# Fitting a minibinder to a DUF2312 protein

The starting design is a 63-residue minibinder that lays its second and third helices against a helical surface of the target, a DUF2312 domain-containing protein from Sphingomonadales.

Target sequence: MGGTRNELRPAPPEKPKGRKKRPTPDPIRADPSAAAQEIRQVIERIERLEEEKAGIADDISDVYAEAKCNGYDVKTLRSIVRLRKVEKHVRQEDEALLETYKNSLGIE

Starting design: MIREYLRRMRRATDLDTADDVFDDMLDAAAEIRRQGELSPEDRQDFLEMWDIINALEAAEAAQ

Folding the sequences together gives this model.
Amino acid sequence: MGGTRNELRPAPPEKPKGRKKRPTPDPIRADPSAAAQEIRQVIERIERLEEEKAGIADDISDVYAEAKCNGYDVKTLRSIVRLRKVEKHVRQEDEALLETYKNSLGIE
Amino acid sequence: MIREYLRRMRRATDLDTADDVFDDMLDAAAEIRRQGELSPEDRQDFLEMWDIINALEAAEAAQ
């Protein structure tokens, strides 16, 4: 039944041995409640991170809303942010190419 | 309601349209924030709208 560890199967913790429970399955997969607890912990960590991501998105929109209230044109701000991302990517590619040439020529 | 803006954003096929929807949404979100805080559902709709904008941005950059 719970003889295989699965990352997505929740189960509550069980009391220690000495109770009227059935023997556990094979040793590699012997504790289904431990595997289920591990899966639950992974799910909770993911959910917490997704909540943080949603909060960051909310914070970003709040910054744009404040800027709009202060008279800035949001579409222009969006364009500027995108432009800076493109320039960063181009610069990073140029830096990587320069590093390659420096290594080939043996200079620092 | 933020969901209405998400529906419009899902139909956007370019960044200019998506930015128009985002701009309109900011006014609605500001009104909701005046009354309290955004609901968890509204925050998830923001996140999806943000993901759509980022996907359109990446698609246009890849042309």

Aspartates on binder helix 2 face a basic patch formed by target Lys68, Lys75, Arg78 and Arg82. In the middle, binder Phe22, Leu26 and Trp50 gather around target Tyr64. Further along, binder Arg33 and Arg43 reach an acidic patch containing target Asp58 and Asp62. All structures and outcomes here are computed predictions, with no experiment to confirm them.

## The charged patches

Q: How does the starting design respond to Asp19Asn/Asp23Asn?

A: It becomes a poorer predicted binder. On helix 2, Asp19 forms salt bridges with target Arg78 and Arg82, and Asp23 with target Lys68. The variant cannot be placed reliably, but asparagine keeps aspartate's shape without its charge, so weaker attraction is a likely cause.

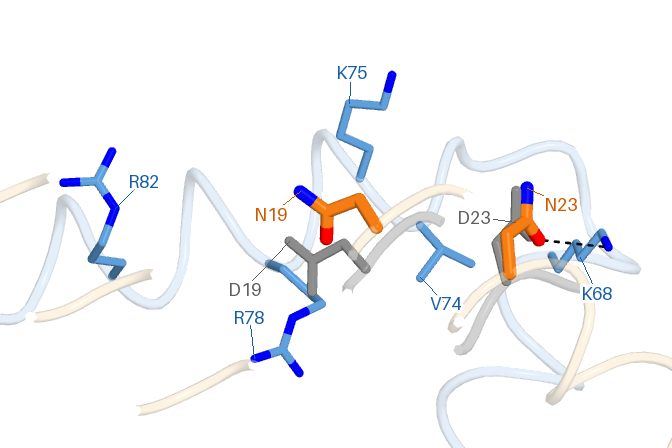
Asp19Asn/Asp23Asn, with old side chains in gray, new ones in orange, and target residues including Lys68, Arg78 and Arg82 in blue. Here and below, any dashes link polar atoms that lie close in one sampled model; the discussion ignores those that don't recur across predictions.

Q: What does Asp19Asn/Arg33Gly do?

A: It gives a far poorer predicted binder than the start, with no dependable pose. Arg33, on helix 2, pairs with target Asp58 and Asp62 and hydrogen-bonds to Ser61. Glycine has no side chain and may loosen the helix, adding to the loss of charge at position 19.

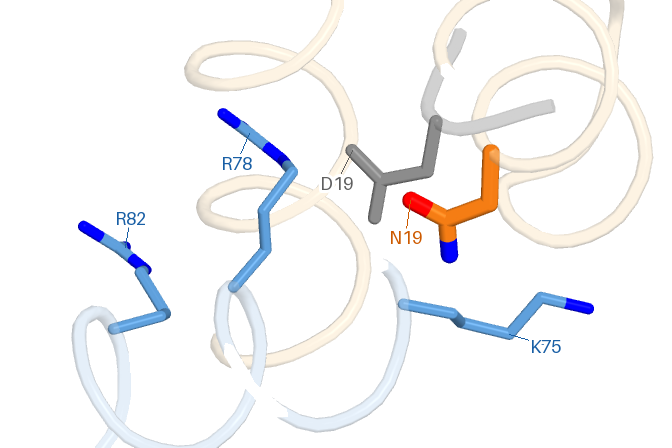
Asp19Asn beside target Lys75, Arg78 and Arg82.

Q: How does Arg33Ala/Phe46Ile fare?

A: This is a better predicted binder, and it becomes the working design. Ala33 makes no lasting contact, while Ile46 on helix 3 only grazes target Ser61, much as phenylalanine does. Elsewhere, binder Trp50 gains a hydrogen bond to target Ser61, and binder Glu57 a salt bridge to target Arg78. Arg33's salt bridges are thus dispensable here, and the smaller side chains may let helix 3 settle more favorably.

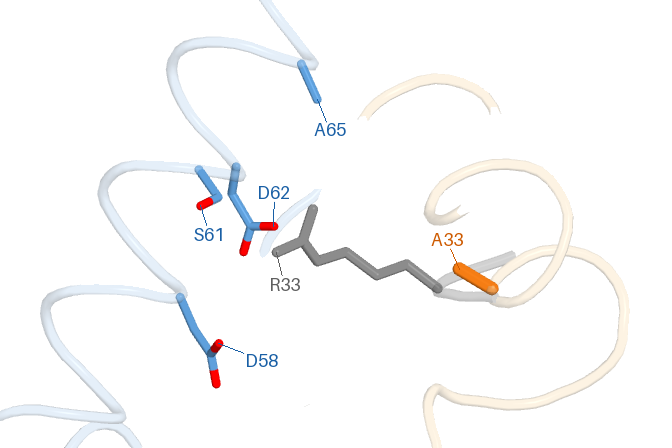
Arg33Ala near target Asp58, Ser61 and Asp62.

Q: What follows from adding Asp20Asn/Ile53Thr to the working design?

A: The result is a much poorer predicted binder whose placement is uncertain. Asp20 on helix 2 forms a salt bridge with target Lys75, which neutral asparagine cannot do. Ile53 on helix 3 only brushes target Arg78 and Arg82, though polar threonine could also weaken that helix.

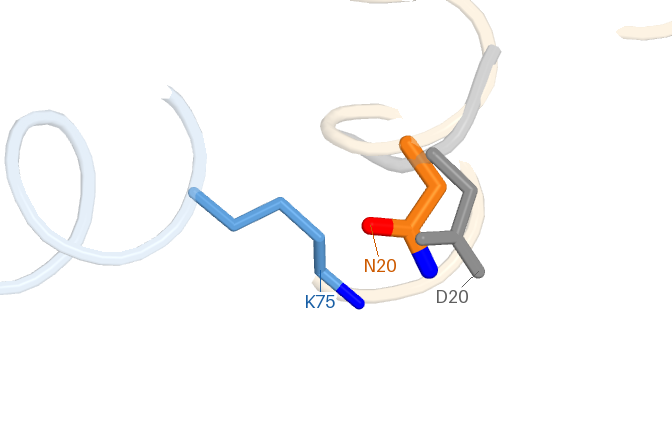
Asp20Asn beside target Lys75, with the variant overlaid on the earlier pose.

Q: And Leu15Trp/Asp20Lys?

A: This too is a far poorer predicted binder, without a trustworthy pose. Leu15 on helix 2 rests against target Arg82, where tryptophan may be too bulky. Lysine at 20 replaces the acidic partner of target Lys75 with a like charge, probably causing repulsion.

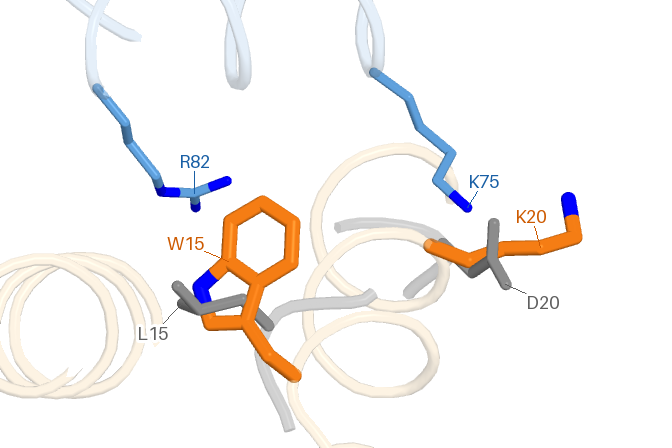
Leu15Trp/Asp20Lys overlaid on the earlier pose, near target Lys75 and Arg82.

Q: What is the effect of Ala29Val/Arg43Lys?

A: The pair yields a better predicted binder and joins the working design. Val29 on helix 2 lightly touches target Asp62, where alanine has no steady contact. On helix 3, Lys43 lies against target Asp58 without arginine's salt bridge. Binder Ile46 and Leu47 gain packing against target Ala57, and binder Phe22 against target Arg78, while binder Asp51 loses its bridge to target Lys53. Closer packing may outweigh the lost charge pairs.

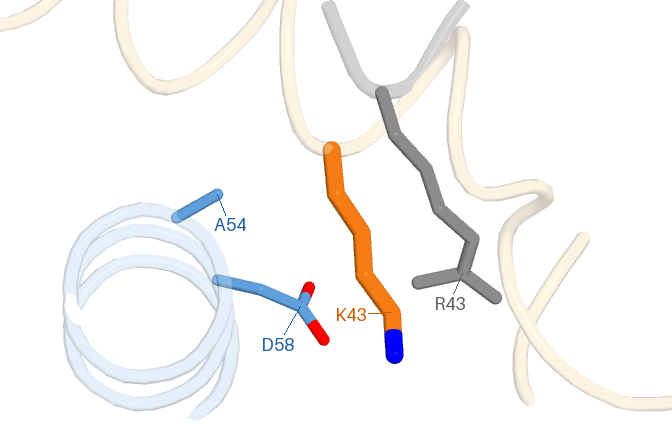
Arg43Lys beside target Ala54 and Asp58.

Q: How does the trial of Gln44Phe/Glu57Tyr turn out?

A: It produces a much poorer predicted binder that cannot be positioned with confidence. On helix 3, Gln44 skims target Glu50 and Ala54, while binder Glu57 pairs with target Arg78 and Arg82. Losing that acid is a plausible cause, although the phenylalanine may contribute.

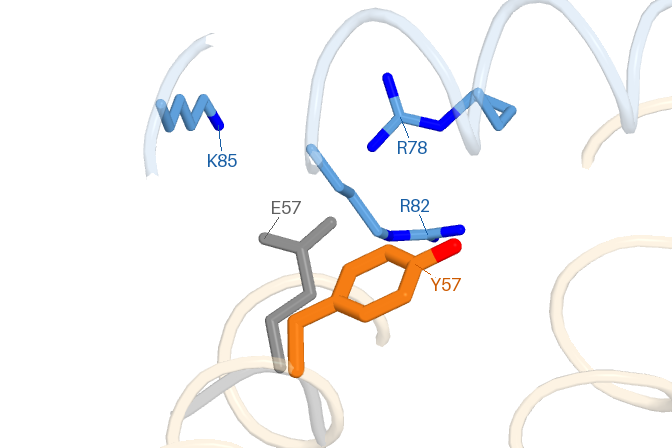
Glu57Tyr overlaid on the earlier pose, with target Arg78, Arg82 and Lys85.

## Helix 2 and its neighbors

Q: What happens with Met25Tyr/Asp27Trp?

A: The variant is a far poorer predicted binder. Tyr25 packs against and hydrogen-bonds to target Ser61, which methionine hardly reaches. Trp27, however, only leans on target Lys68 where aspartate forms a salt bridge. Binder Asp23 also loses its backbone hydrogen bond to that lysine, and binder Lys43 leaves target Asp58. The new contacts apparently fail to cover these losses.

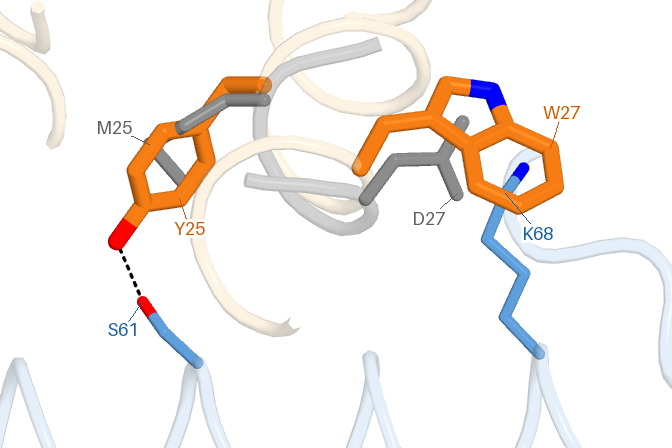
Met25Tyr/Asp27Trp with target Ser61 and Lys68.

Q: How does Asp19Ile/Asp27Glu compare with the working design?

A: It is a much poorer predicted binder, with no reliable pose. Asp19 nestles against target Lys75 and Arg78 and pairs with Arg82, a charged setting that probably suits isoleucine badly. Glu27 keeps the charge that attracts target Lys68, but its extra length may also matter.

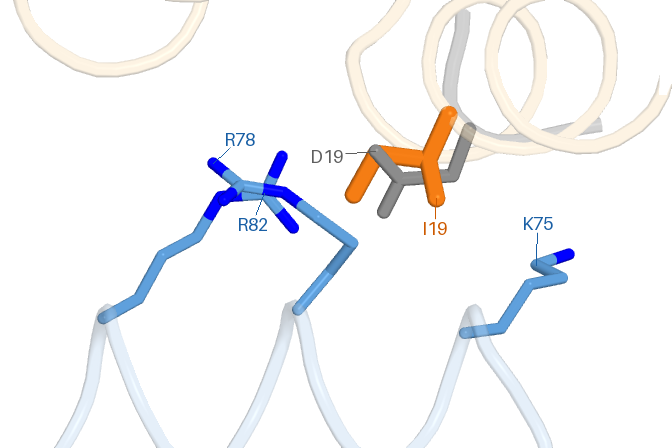
Asp19Ile overlaid on the earlier pose, among target Lys75, Arg78 and Arg82.

Q: What about Asp19Gln/Leu38Phe?

A: Again the design is a far poorer predicted binder of uncertain placement. Glutamine is polar but cannot reproduce Asp19's salt bridge to target Arg82. Leu38, in the binder's loop, only grazes target Asp58. Designs with asparagine, isoleucine or glutamine at 19 all fall behind, suggesting that charge matters there, though none isolates the position.

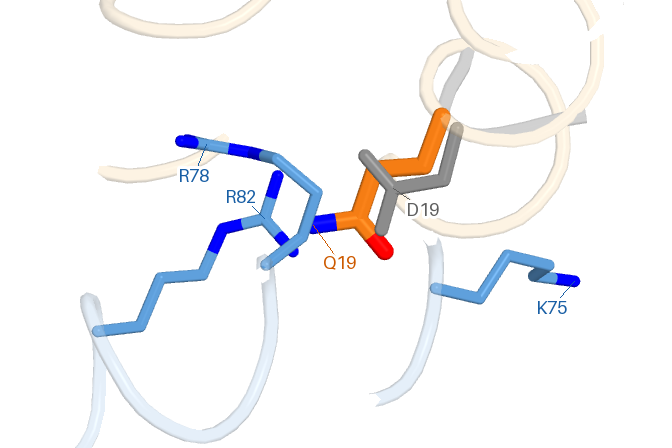
Asp19Gln overlaid on the earlier pose, among target Lys75, Arg78 and Arg82.

Q: What comes of Leu15Trp/Ile53Thr?

A: A much poorer predicted binder results, and its pose is unresolved. Leu15 sits against target Arg82, and Ile53 brushes target Arg78 and Arg82. These modest contacts do not explain so large a drop. Since no acid is removed, the earlier trials containing these changes cannot be blamed on losing Asp20 alone.

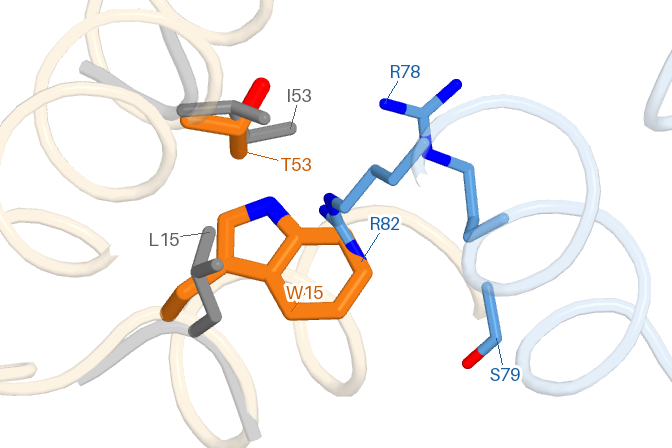
Leu15Trp/Ile53Thr overlaid on the earlier pose, near target Arg78, Ser79 and Arg82.

Q: Where does Val29Ile/Glu57Leu leave the design?

A: It is a far poorer predicted binder, lacking a dependable pose. Isoleucine slightly enlarges a side chain that just reaches target Asp62. Leucine, like tyrosine before it, cannot form binder Glu57's salt bridges with target Arg78 and Arg82, so the missing charge is a likely shared cause.

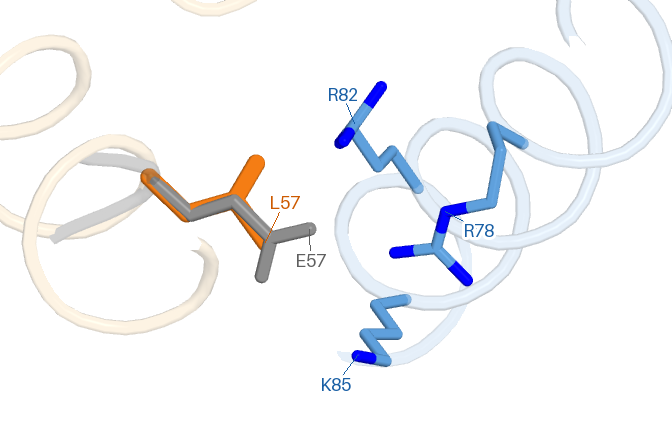
Glu57Leu overlaid on the earlier pose, with target Arg78, Arg82 and Lys85.

## The hydrophobic center and its rim

Q: What does Asp16Ser/Leu26Arg do?

A: It makes a much poorer predicted binder that cannot be placed reliably. On helix 2, Asp16 pairs with target Lys75, and Leu26 fits among target Ser61, Tyr64, Ala65 and Val74. Serine gives up the charge pair, and a long, charged arginine probably fits poorly in leucine's largely nonpolar site.

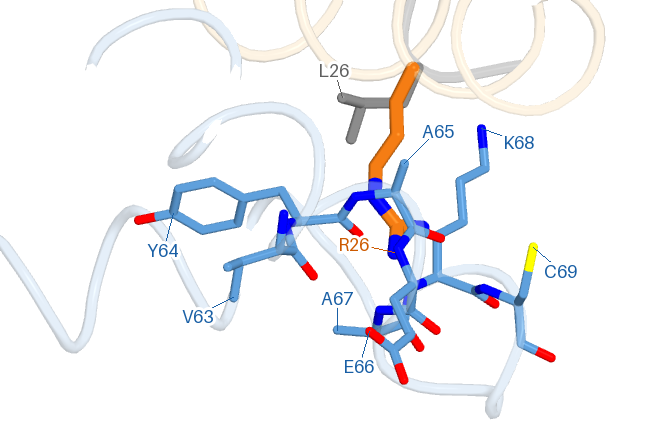
Leu26Arg overlaid on the earlier pose, near target Tyr64, Ala65 and Lys68.

Q: How does Phe22Tyr/Asp27Asn fare?

A: This variant is a far poorer predicted binder. Phe22 on helix 2 lies against target Ser61, Tyr64, Val74 and Arg78. Tyrosine loses the Val74 and Arg78 packing and hydrogen-bonds to Ser61, while binder Trp50 loses its own bond to that serine, perhaps through competition. Asn27 trades the salt bridge with target Lys68 for a hydrogen bond. Either change could be responsible.

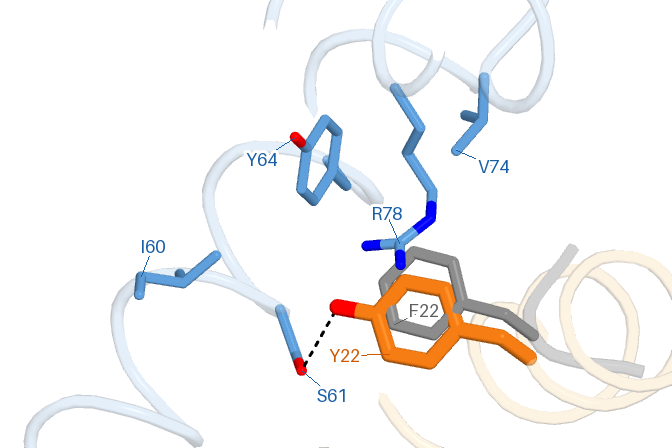
Phe22Tyr among target Ser61, Tyr64, Val74 and Arg78.

Q: What is the outcome of Asp27Val/Ile46Arg?

A: The pair gives a much poorer predicted binder. Arg46 exchanges isoleucine's packing against target Ala57 for contact with Ser61 and a salt bridge to Asp58, and other bridges appear elsewhere. Yet Val27 scarcely reaches target Lys68, binder Asp23 loses its backbone bond there, and binder Leu26 and Lys43 lose some packing. The added charge pairs seem unable to compensate.

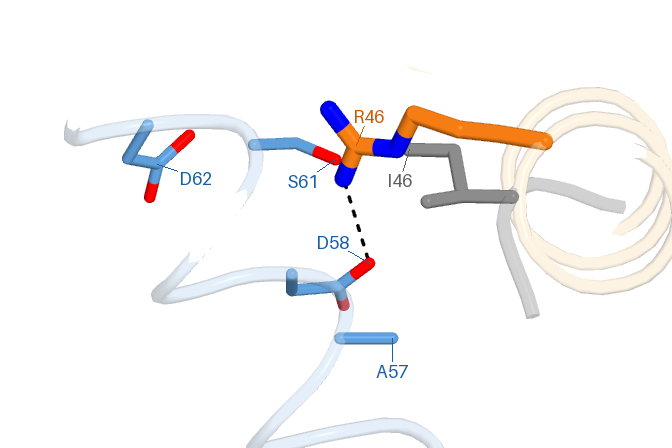
Ile46Arg beside target Ala57, Asp58 and Ser61.

Q: What happens with Ala33His/Ile46Leu?

A: The result is a better predicted binder, and both changes enter the working design. Where alanine makes no steady contact, His33 hydrogen-bonds to target Asp58 and rests against Asp62. Leu46 packs against target Asp58 and Ser61 in place of Ala57. Histidine's hydrogen-bonding ring plausibly suits the acidic patch, and leucine's shape may fit more snugly, but their contributions cannot be separated.

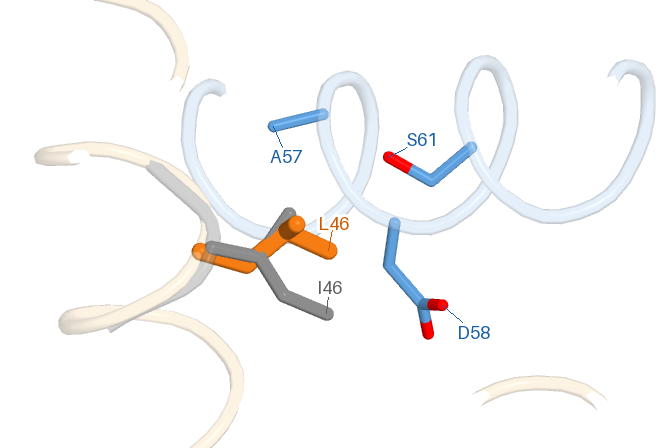
Ile46Leu beside target Ala57, Asp58 and Ser61.

Q: How does Asp16Leu/Leu46Met compare?

A: It is a poorer predicted binder, so the working design stands. Met46 keeps leucine's contacts with target Asp58 and Ser61, whereas Leu16 loses aspartate's salt bridge and backbone hydrogen bond to target Lys75. Binder Phe22 and His33 gain contacts, but binder Asp20, Asp23 and Leu38 lose packing. A looser hold on target Lys75 is a plausible cause, though methionine may play a part.

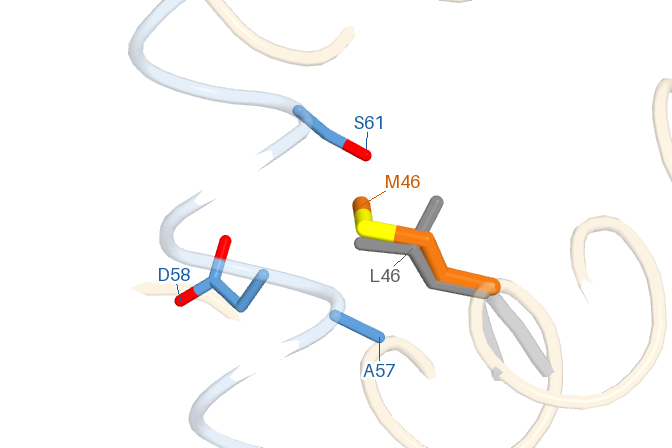
Leu46Met beside target Ala57, Asp58 and Ser61.

## The whole interface

The best design carries Ala29Val/Arg33His/Arg43Lys/Phe46Leu. It is a far better predicted binder than the start, with a confidently modelled interface.

Final sequence: MIREYLRRMRRATDLDTADDVFDDMLDAVAEIHRQGELSPEDKQDLLEMWDIINALEAAEAAQ

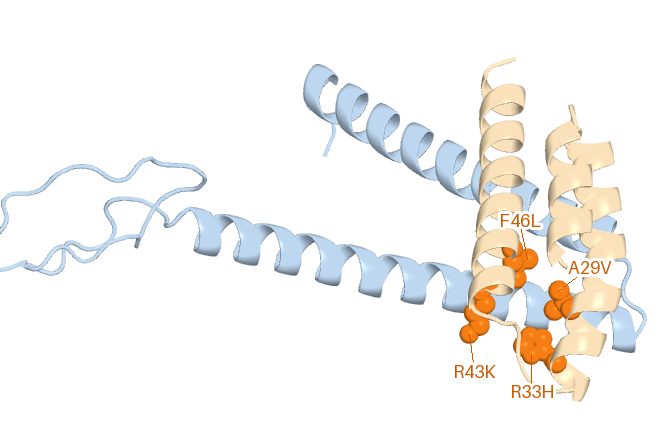
The final complex, with the target in pale blue, the binder in pale orange, and side chains that differ from the start as orange spheres.

The predictions favor acids facing the target's basic patch: binder Asp16 and Asp20 at target Lys75, binder Asp23 and Asp27 at target Lys68, and binder Asp19 and Glu57 around target Arg78 and Arg82. In the center, they favor keeping the binder's hydrophobic Phe22, Leu26 and Trp50 around target Tyr64, with binder Leu15 and Leu47 on the flanks. Near target Asp58 and Asp62, fit appears to matter more than salt bridges, with binder Val29, His33, Lys43 and Leu46 the preferred combination.

Because changes come in pairs, advice on any single position is an inference. Still, the predictions argue against neutralizing or reversing those acids, adding polarity at binder position 22 or 26, putting glycine at 33, or combining tryptophan at 15 with threonine at 53.